# Mutating a minibinder against tRNA 2-thiouridine synthesizing protein B

The target is tRNA 2-thiouridine synthesizing protein B from Paraferrimonas haliotis.

Target sequence: MILHRINTAHTESNGLDVCLTYLNDNDTLVLAQNAVVCACMPSLKQRLSGLSVKIMSDDLTARGLQHKLTIDAELIDDSQFVELCASHNKVITW

Starting binder sequence: MRRRRLREEAERLKDELREEFRRSGYRRASLEITERLPDGSVLAVEIRASPREVEVEVFASSDDVDEDAGESFLRDARRRFRARLRQ

A model of the two together, with the target as the first chain:
């Protein structure tokens, strides 16, 4: 099980695109920093739906996006992110 | 595998990636991987590429890492970083 963290928006880098190419069924995707915008984009809804996606809550709030989500994903805080890291044997930041 | 050998393999990886990054046309790319092995030891790598340089930094919590695990870890990092250069 691999935890994938993305910090950049889809428009800033190819990190999400490449991550999704290598994502396995048991993996978890965390959207953080500018990447939280990806959870608000209708064009990405289909690609993200059905995946295990978590979103850093503070990063959404900091950008005023808490009411703009297009996907159904768990919002997590820093303590929950640390718990996710502990439950995965590999962590990749793209 | 000794920690020093892991660092030597990372230096060879840096040399390989420098030329490929230069050809890719990207201005910046980075990748960080941390892996906990079954024996409880930890491996980590950070690859940072910019127009001036490519750096590959490795960490191992143990002086003695299973050779297959160490080789697989760096091979996976290379594969994932190279995938970023092709999109």
């Amino acid at each position: 099980m691999i935890l994938h963290r993305i910090n950049t928006a889809h428009t800033e880098s190819n990190g999400l695109d490449v991550c999704l190419t290598y994502l396995n069924d048991n993996d978890t995707l965390v959207l953080a920093q500018n990447a939280v915008v990806c959870a608000c984009m209708p064009s990405l809804k289909q690609r993200l739906s059905g995946l295990s996606v978590k979103i850093m809550s503070d990063d959404l709030t900091a950008r005023g996006l808490q009411h703009k989500l297009t996907i159904d994903a768990e919002l997590i805080d820093d303590s929950q992110f640390v718990e996710l890291c502990a439950s995965h044997n590999k962590v990749i930041t793209w | 595998m000794r920690r020093r050998r892991l660092r030597e393999e990372a230096e060879r990886l840096k040399d390989e990636l420098r030329e490929e990054f230069r050809r890719s046309g990207y201005r910046r790319a980075s990748l960080e991987i941390t892996e906990r092995l079954p024996d409880g030891s930890v491996l980590a790598v950070e690859i940072r590429a910019s127009p001036r340089e490519v750096e590959v930094e490795v960490f191992a919590s143990s002086d003695d890492v299973d050779e297959d695990a160490g080789e697989s870890f760096l091979r996976d990092a290379r594969r994932r970083f190279r995938a970023r250069l092709r999109q």

Every structure and verdict here comes from a computed prediction of the interface, and none has been tested experimentally.

## 1. What does the charge reversal R84E do?

Arg84, in the binder's second helix, hydrogen-bonds to target Asn14 through backbone and side chain, and rests against target Val18 and Trp94. The mutant ranks about the same, so the starting sequence remains the working design. Glutamate keeps the backbone bond and Trp94 but trades Val18 for target Gly15, suggesting that positive charge is dispensable here.

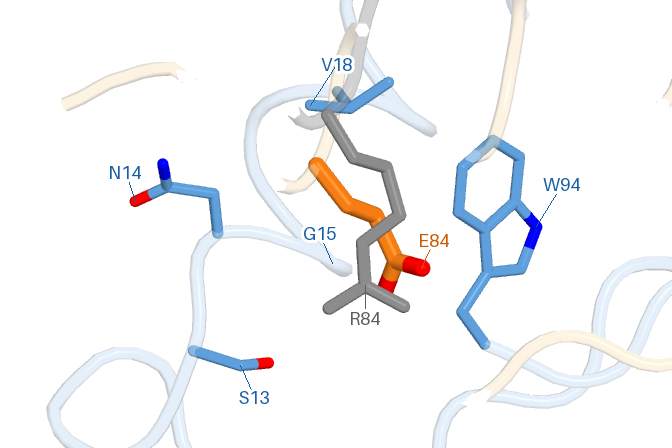
R84E beside target Asn14, Val18 and Trp94, with the old side chain gray, the new one orange and target residues blue. In every panel, a dashed line is a polar contact in that particular model; some don't hold up in repeat predictions, and the text doesn't count them.

## 2. How does E32Y+E35Y fare?

In the binder's first strand, Glu32 pairs its backbone with target Thr93, while Glu35 forms a salt bridge with target Lys90. Predicted affinity is far lower. The complex cannot be modelled reliably, so no contacts explain the drop.

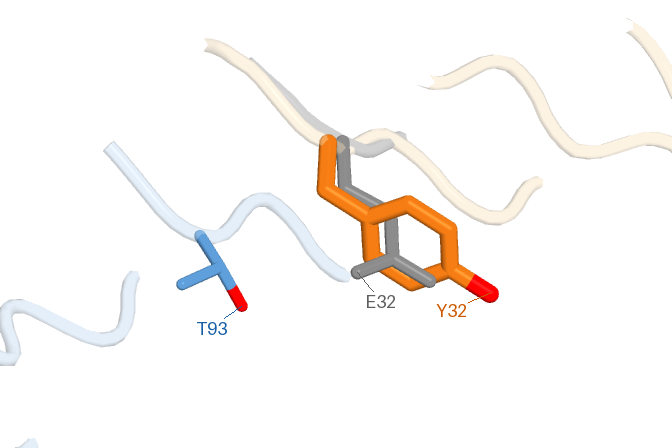
E32Y beside target Thr93.

## 3. What follows from E35D+R36F?

Next to binder Glu35 and its salt bridge, Arg36 shares a backbone hydrogen bond with target Asn89. The mutant underperforms in silico. Both interactions survive, and phenylalanine also leans on Asn89, leaving the loss unexplained.

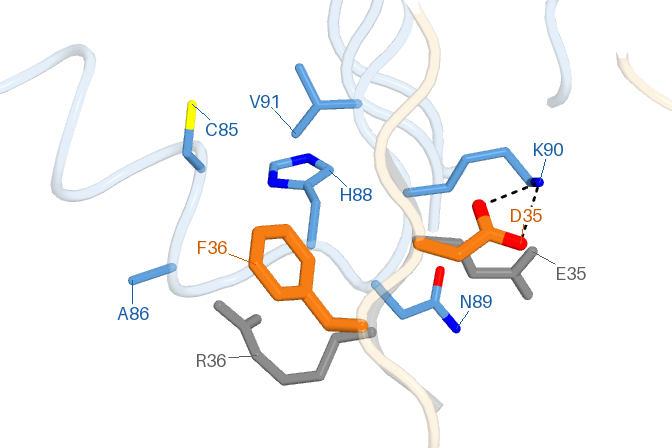
E35D+R36F near target Asn89 and Lys90.

## 4. What about the conservative pair I33L+R36K?

On the same binder strand, Ile33 touches target Lys90 and Ile92, and Arg36 pairs with target Asn89. This pair ranks worse. Lysine adds a hydrogen bond to the backbone of target Ala86, but leucine loses Lys90, and binder Glu35 loses its salt bridge. A looser fit around Lys90 may contribute.

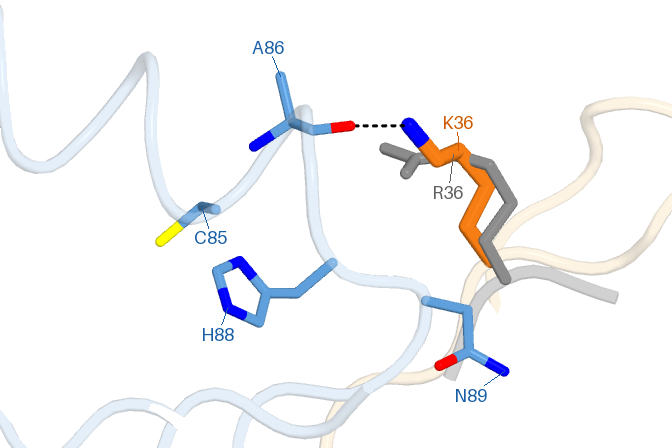
R36K near target Ala86 and Asn89.

## 5. How does R84Y compare?

An aromatic ring replaces the binder arginine that meets target Asn14, Val18 and Trp94. The result is far inferior by the score. Tyrosine keeps Trp94 but leaves Val18 to lie along target Ser13, Asn14 and Gly15, hydrogen-bonding to Ser13. The ring may be too bulky to settle beside Val18.

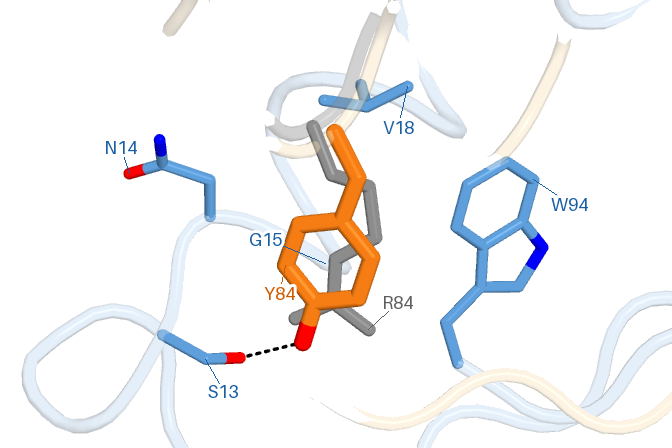
R84Y among target Ser13, Asn14, Gly15, Val18 and Trp94.

## 6. What happens with L31M+A83K?

Leu31 in the binder's strand touches target Trp94, and Ala83 in its second helix touches target Tyr22. The mutant ranks far worse. Both replacements keep those partners, but binder Arg84 loses target Val18 and a hydrogen bond to target Asn14, while binder Arg80 comes near target Lys90. Disturbed packing and charge repulsion are plausible causes.

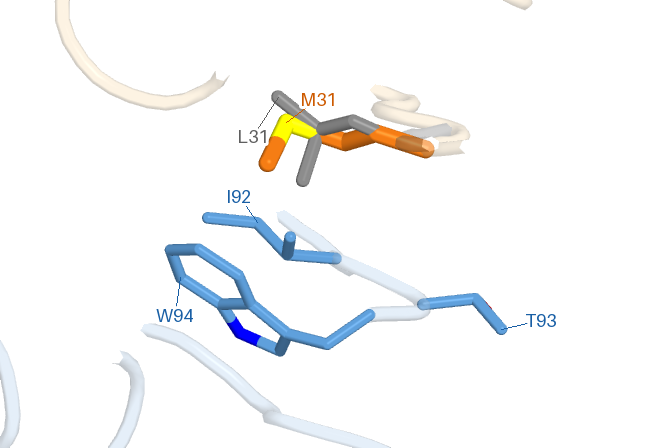
L31M beside target Ile92, Thr93 and Trp94.

## 7. Where does R84L rank?

Binder Arg84 spans the target's polar Asn14 and hydrophobic Val18 and Trp94. With leucine, predicted affinity is higher, and this mutant becomes the working design. Leucine retains both hydrophobic partners, while binder Arg86 now supplies a backbone hydrogen bond to Asn14. A compact nonpolar side chain probably suits this patch better than a charged one.

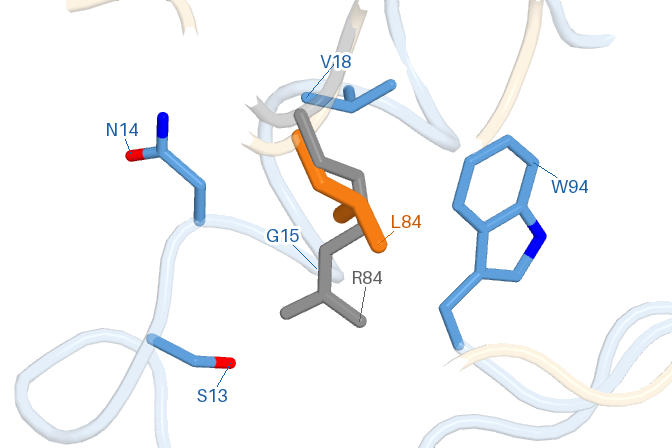
R84L near target Asn14, Val18 and Trp94.

## 8. Does E32S make a difference?

Binder Glu32 holds target Thr93 through a backbone hydrogen bond. The mutant is about level with the working design and is not kept. Serine makes the same bond, which probably explains why the glutamate side chain can be spared.

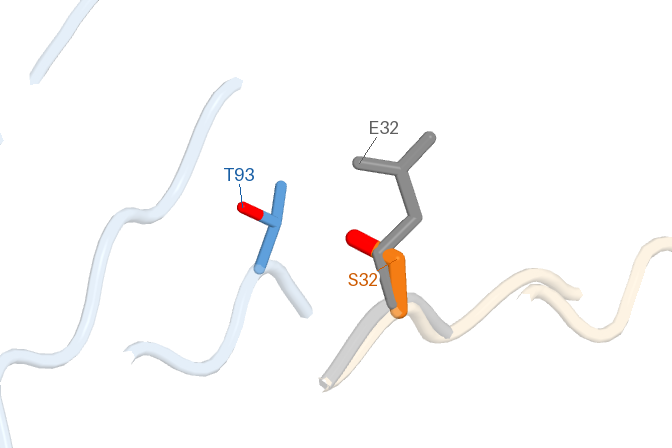
E32S beside target Thr93.

## 9. What comes of E32G+L84F?

Binder Glu32 pairs with target Thr93, and binder Leu84 nestles against target Val18 and Trp94. The mutant underperforms heavily in silico. Glycine preserves the pairing, while phenylalanine keeps Trp94 but moves from Val18 toward target Ser13, Asn14 and Gly15. Either a more flexible strand or the bulky ring could be responsible.

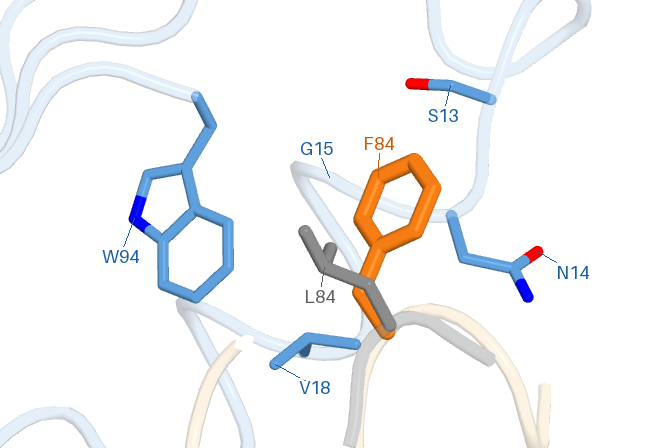
L84F among target Ser13, Asn14, Gly15, Val18 and Trp94.

## 10. And L84F alone?

Only binder Leu84, the partner of target Val18 and Trp94, changes this time. Predicted affinity is again far lower. Phenylalanine abandons both for target Ser13, Asn14 and Gly15, and binder Arg86 loses its bond to Asn14. This mutation suffices for a large loss, probably because the ring fits poorly, as with tyrosine.

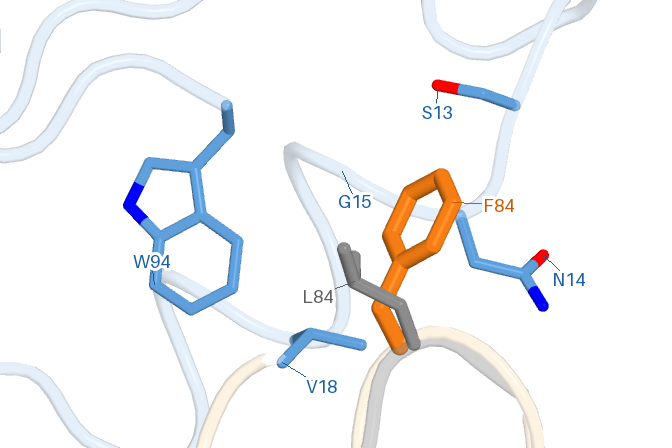
L84F near target Ser13, Gly15, Val18 and Trp94.

## 11. What is the effect of E35Q?

This mutation neutralizes binder Glu35, the salt-bridge partner of target Lys90. The ranking hardly moves, and glutamate stays. Glutamine still lies against Lys90 without the ionic bond, so that bridge appears to contribute little.

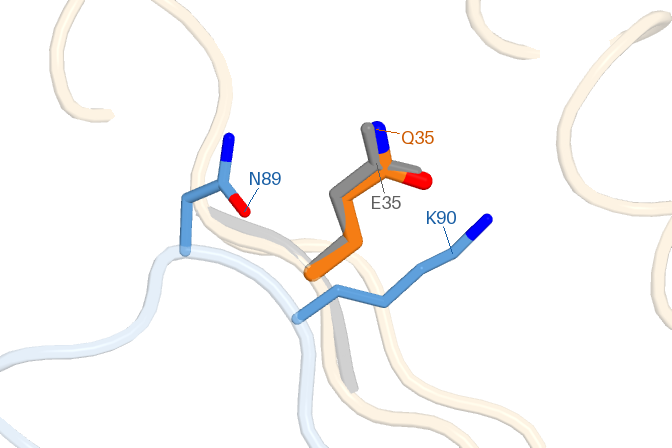
E35Q beside target Asn89 and Lys90.

## 12. How does A83F+L84N perform?

These neighbors in the binder's helix face the target's hydrophobic surface, Ala83 at Tyr22 and Leu84 at Val18 and Trp94. By the score, the mutant is far inferior. Phenylalanine reaches both Tyr22 and Val18, while asparagine keeps Trp94, loses Val18 and makes a backbone bond to target Asn14. Polarity at 84 or crowding at 83 could account for the loss.

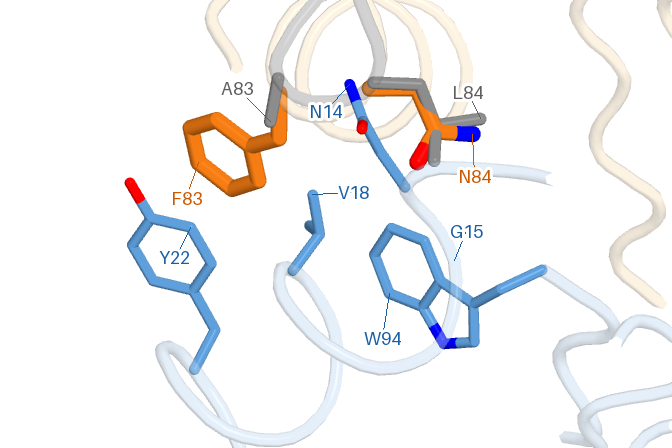
A83F+L84N near target Asn14, Val18, Tyr22 and Trp94.

## 13. What does E35M+L84V change?

Binder Glu35 bridges to target Lys90, and binder Leu84 covers target Val18 and Trp94. The combination ranks worse. Methionine touches Lys90 without a salt bridge, and valine keeps both hydrophobic partners. Since losing the bridge matters little in E35Q, valine's shorter reach is a possible cause, though it is not tested alone.

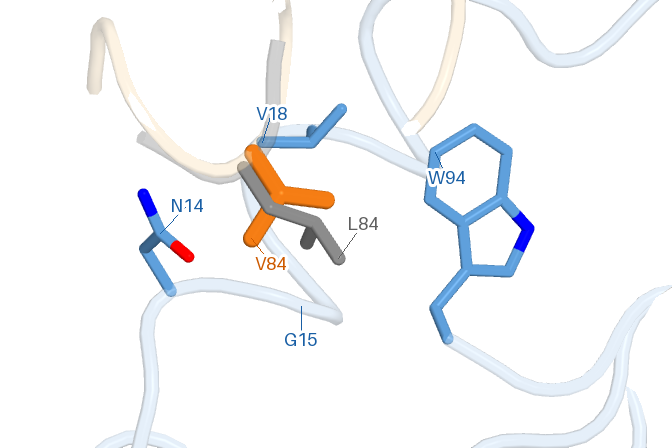
L84V beside target Val18 and Trp94.

## 14. What results from Y26W+R80F?

Tyr26, in a binder loop, hydrogen-bonds to target Asn14. Arg80, in the binder's second helix, lies on target Ile92 and Trp94, close to the target's likewise positive Lys90. The mutant outperforms the working design in silico and replaces it.

Tryptophan exchanges the hydrogen bond for packing against target Ser13 and Asn14. Phenylalanine keeps Ile92 and Trp94, adds target Tyr22 and removes the like-charge pairing. Broader packing and relieved repulsion may both help, but neither mutation can be credited separately.

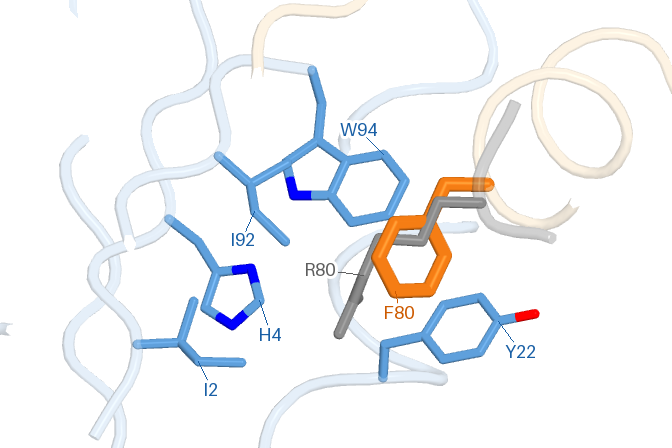
R80F among target Tyr22, Ile92 and Trp94.

## 15. Where does A83L+L84F land?

Binder Ala83 now touches target Val18, while binder Leu84 meets target Asn14, Val18 and Trp94. Predicted affinity is much lower. Leu83 meets target Tyr22 and binder Phe80 loses it, while Phe84 leaves Val18 and Trp94 for the stretch from target Ser13 to Gly15. That shift echoes L84F alone and probably explains much of the loss.

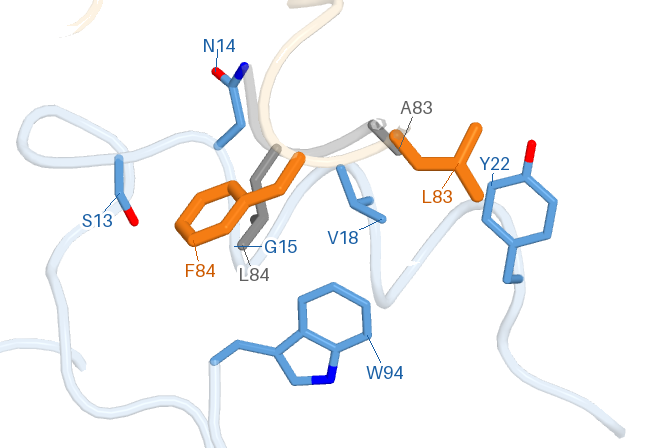
A83L+L84F near target Ser13, Val18, Tyr22 and Trp94.

## 16. How does the design respond to L31Y?

Leu31 extends from the binder's strand to target Trp94. The mutant ranks far worse. No trustworthy arrangement of the complex emerges, so crowding by the larger ring is only a guess.

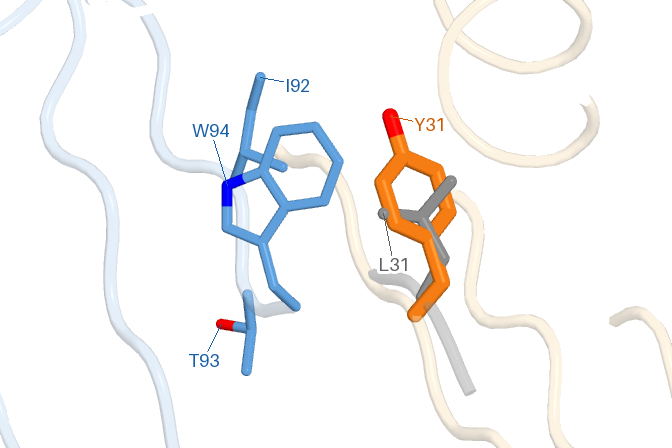
L31Y beside target Ile92, Thr93 and Trp94.

## 17. What does F80L+Q87R do?

Binder Phe80 contacts target Tyr22, Ile92 and Trp94, while the binder's terminal Gln87 only grazes target Asn14. Predicted affinity is essentially unchanged, and the mutations are not adopted. Leucine keeps Tyr22 and Trp94 but loses Ile92, Arg87 stays peripheral, and binder Arg79 gains a hydrogen bond to Tyr22. An aromatic ring at 80 therefore seems optional.

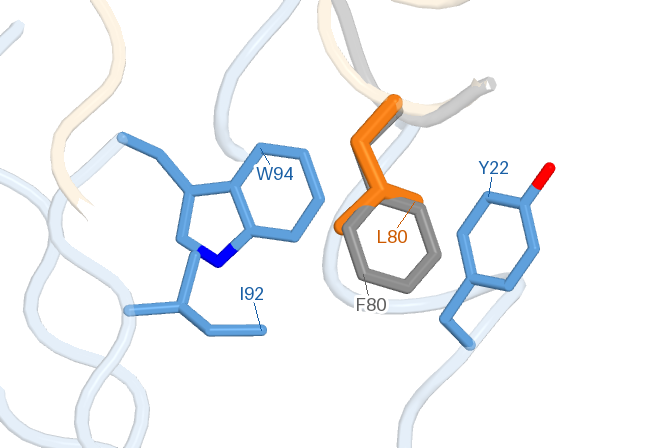
F80L among target Tyr22, Ile92 and Trp94.

## Which design ranks best overall?

Mutant 14, carrying Y26W+R80F+R84L, is far superior to the starting binder by the score.

Final sequence: MRRRRLREEAERLKDELREEFRRSGWRRASLEITERLPDGSVLAVEIRASPREVEVEVFASSDDVDEDAGESFLRDARRFFRALLRQ

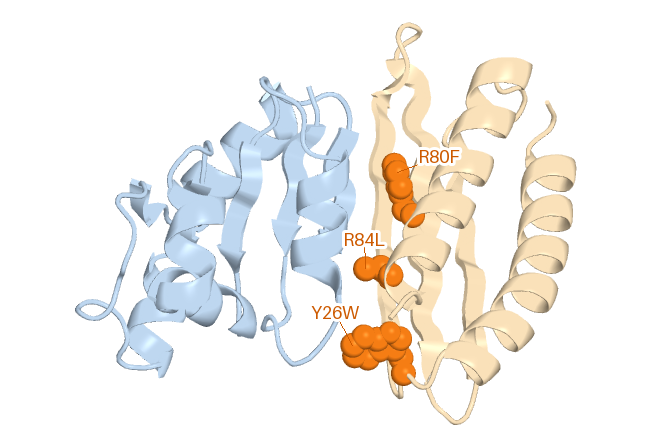
The final complex, with the target pale blue, the binder pale orange and the Y26W+R80F+R84L side chains as orange spheres.

## What does this target want from a binder?

The predictions favor a binder strand whose backbone at positions 32, 34 and 36 pairs with target Thr93, Val91 and Asn89. Binder Leu31 and Ile33 add nonpolar contacts with target Trp94 and Ile92. Binder Glu35 and Asp76 form salt bridges with target Lys90, although glutamine serves about as well at 35, as does serine at 32.

On the binder's helix, they favor hydrophobic side chains of suitable size over target Val18, Tyr22, Ile92 and Trp94. Leucine at 84 is the only gain traced to a single mutation. Phenylalanine at 80 is favored together with tryptophan at loop position 26, and leucine appears acceptable at 80.

The clearest things to avoid are aromatic rings at binder position 84 and tyrosine at 31. Enlarging binder Ala83 or replacing Arg36 is also disfavored, though those changes are seen only alongside other mutations.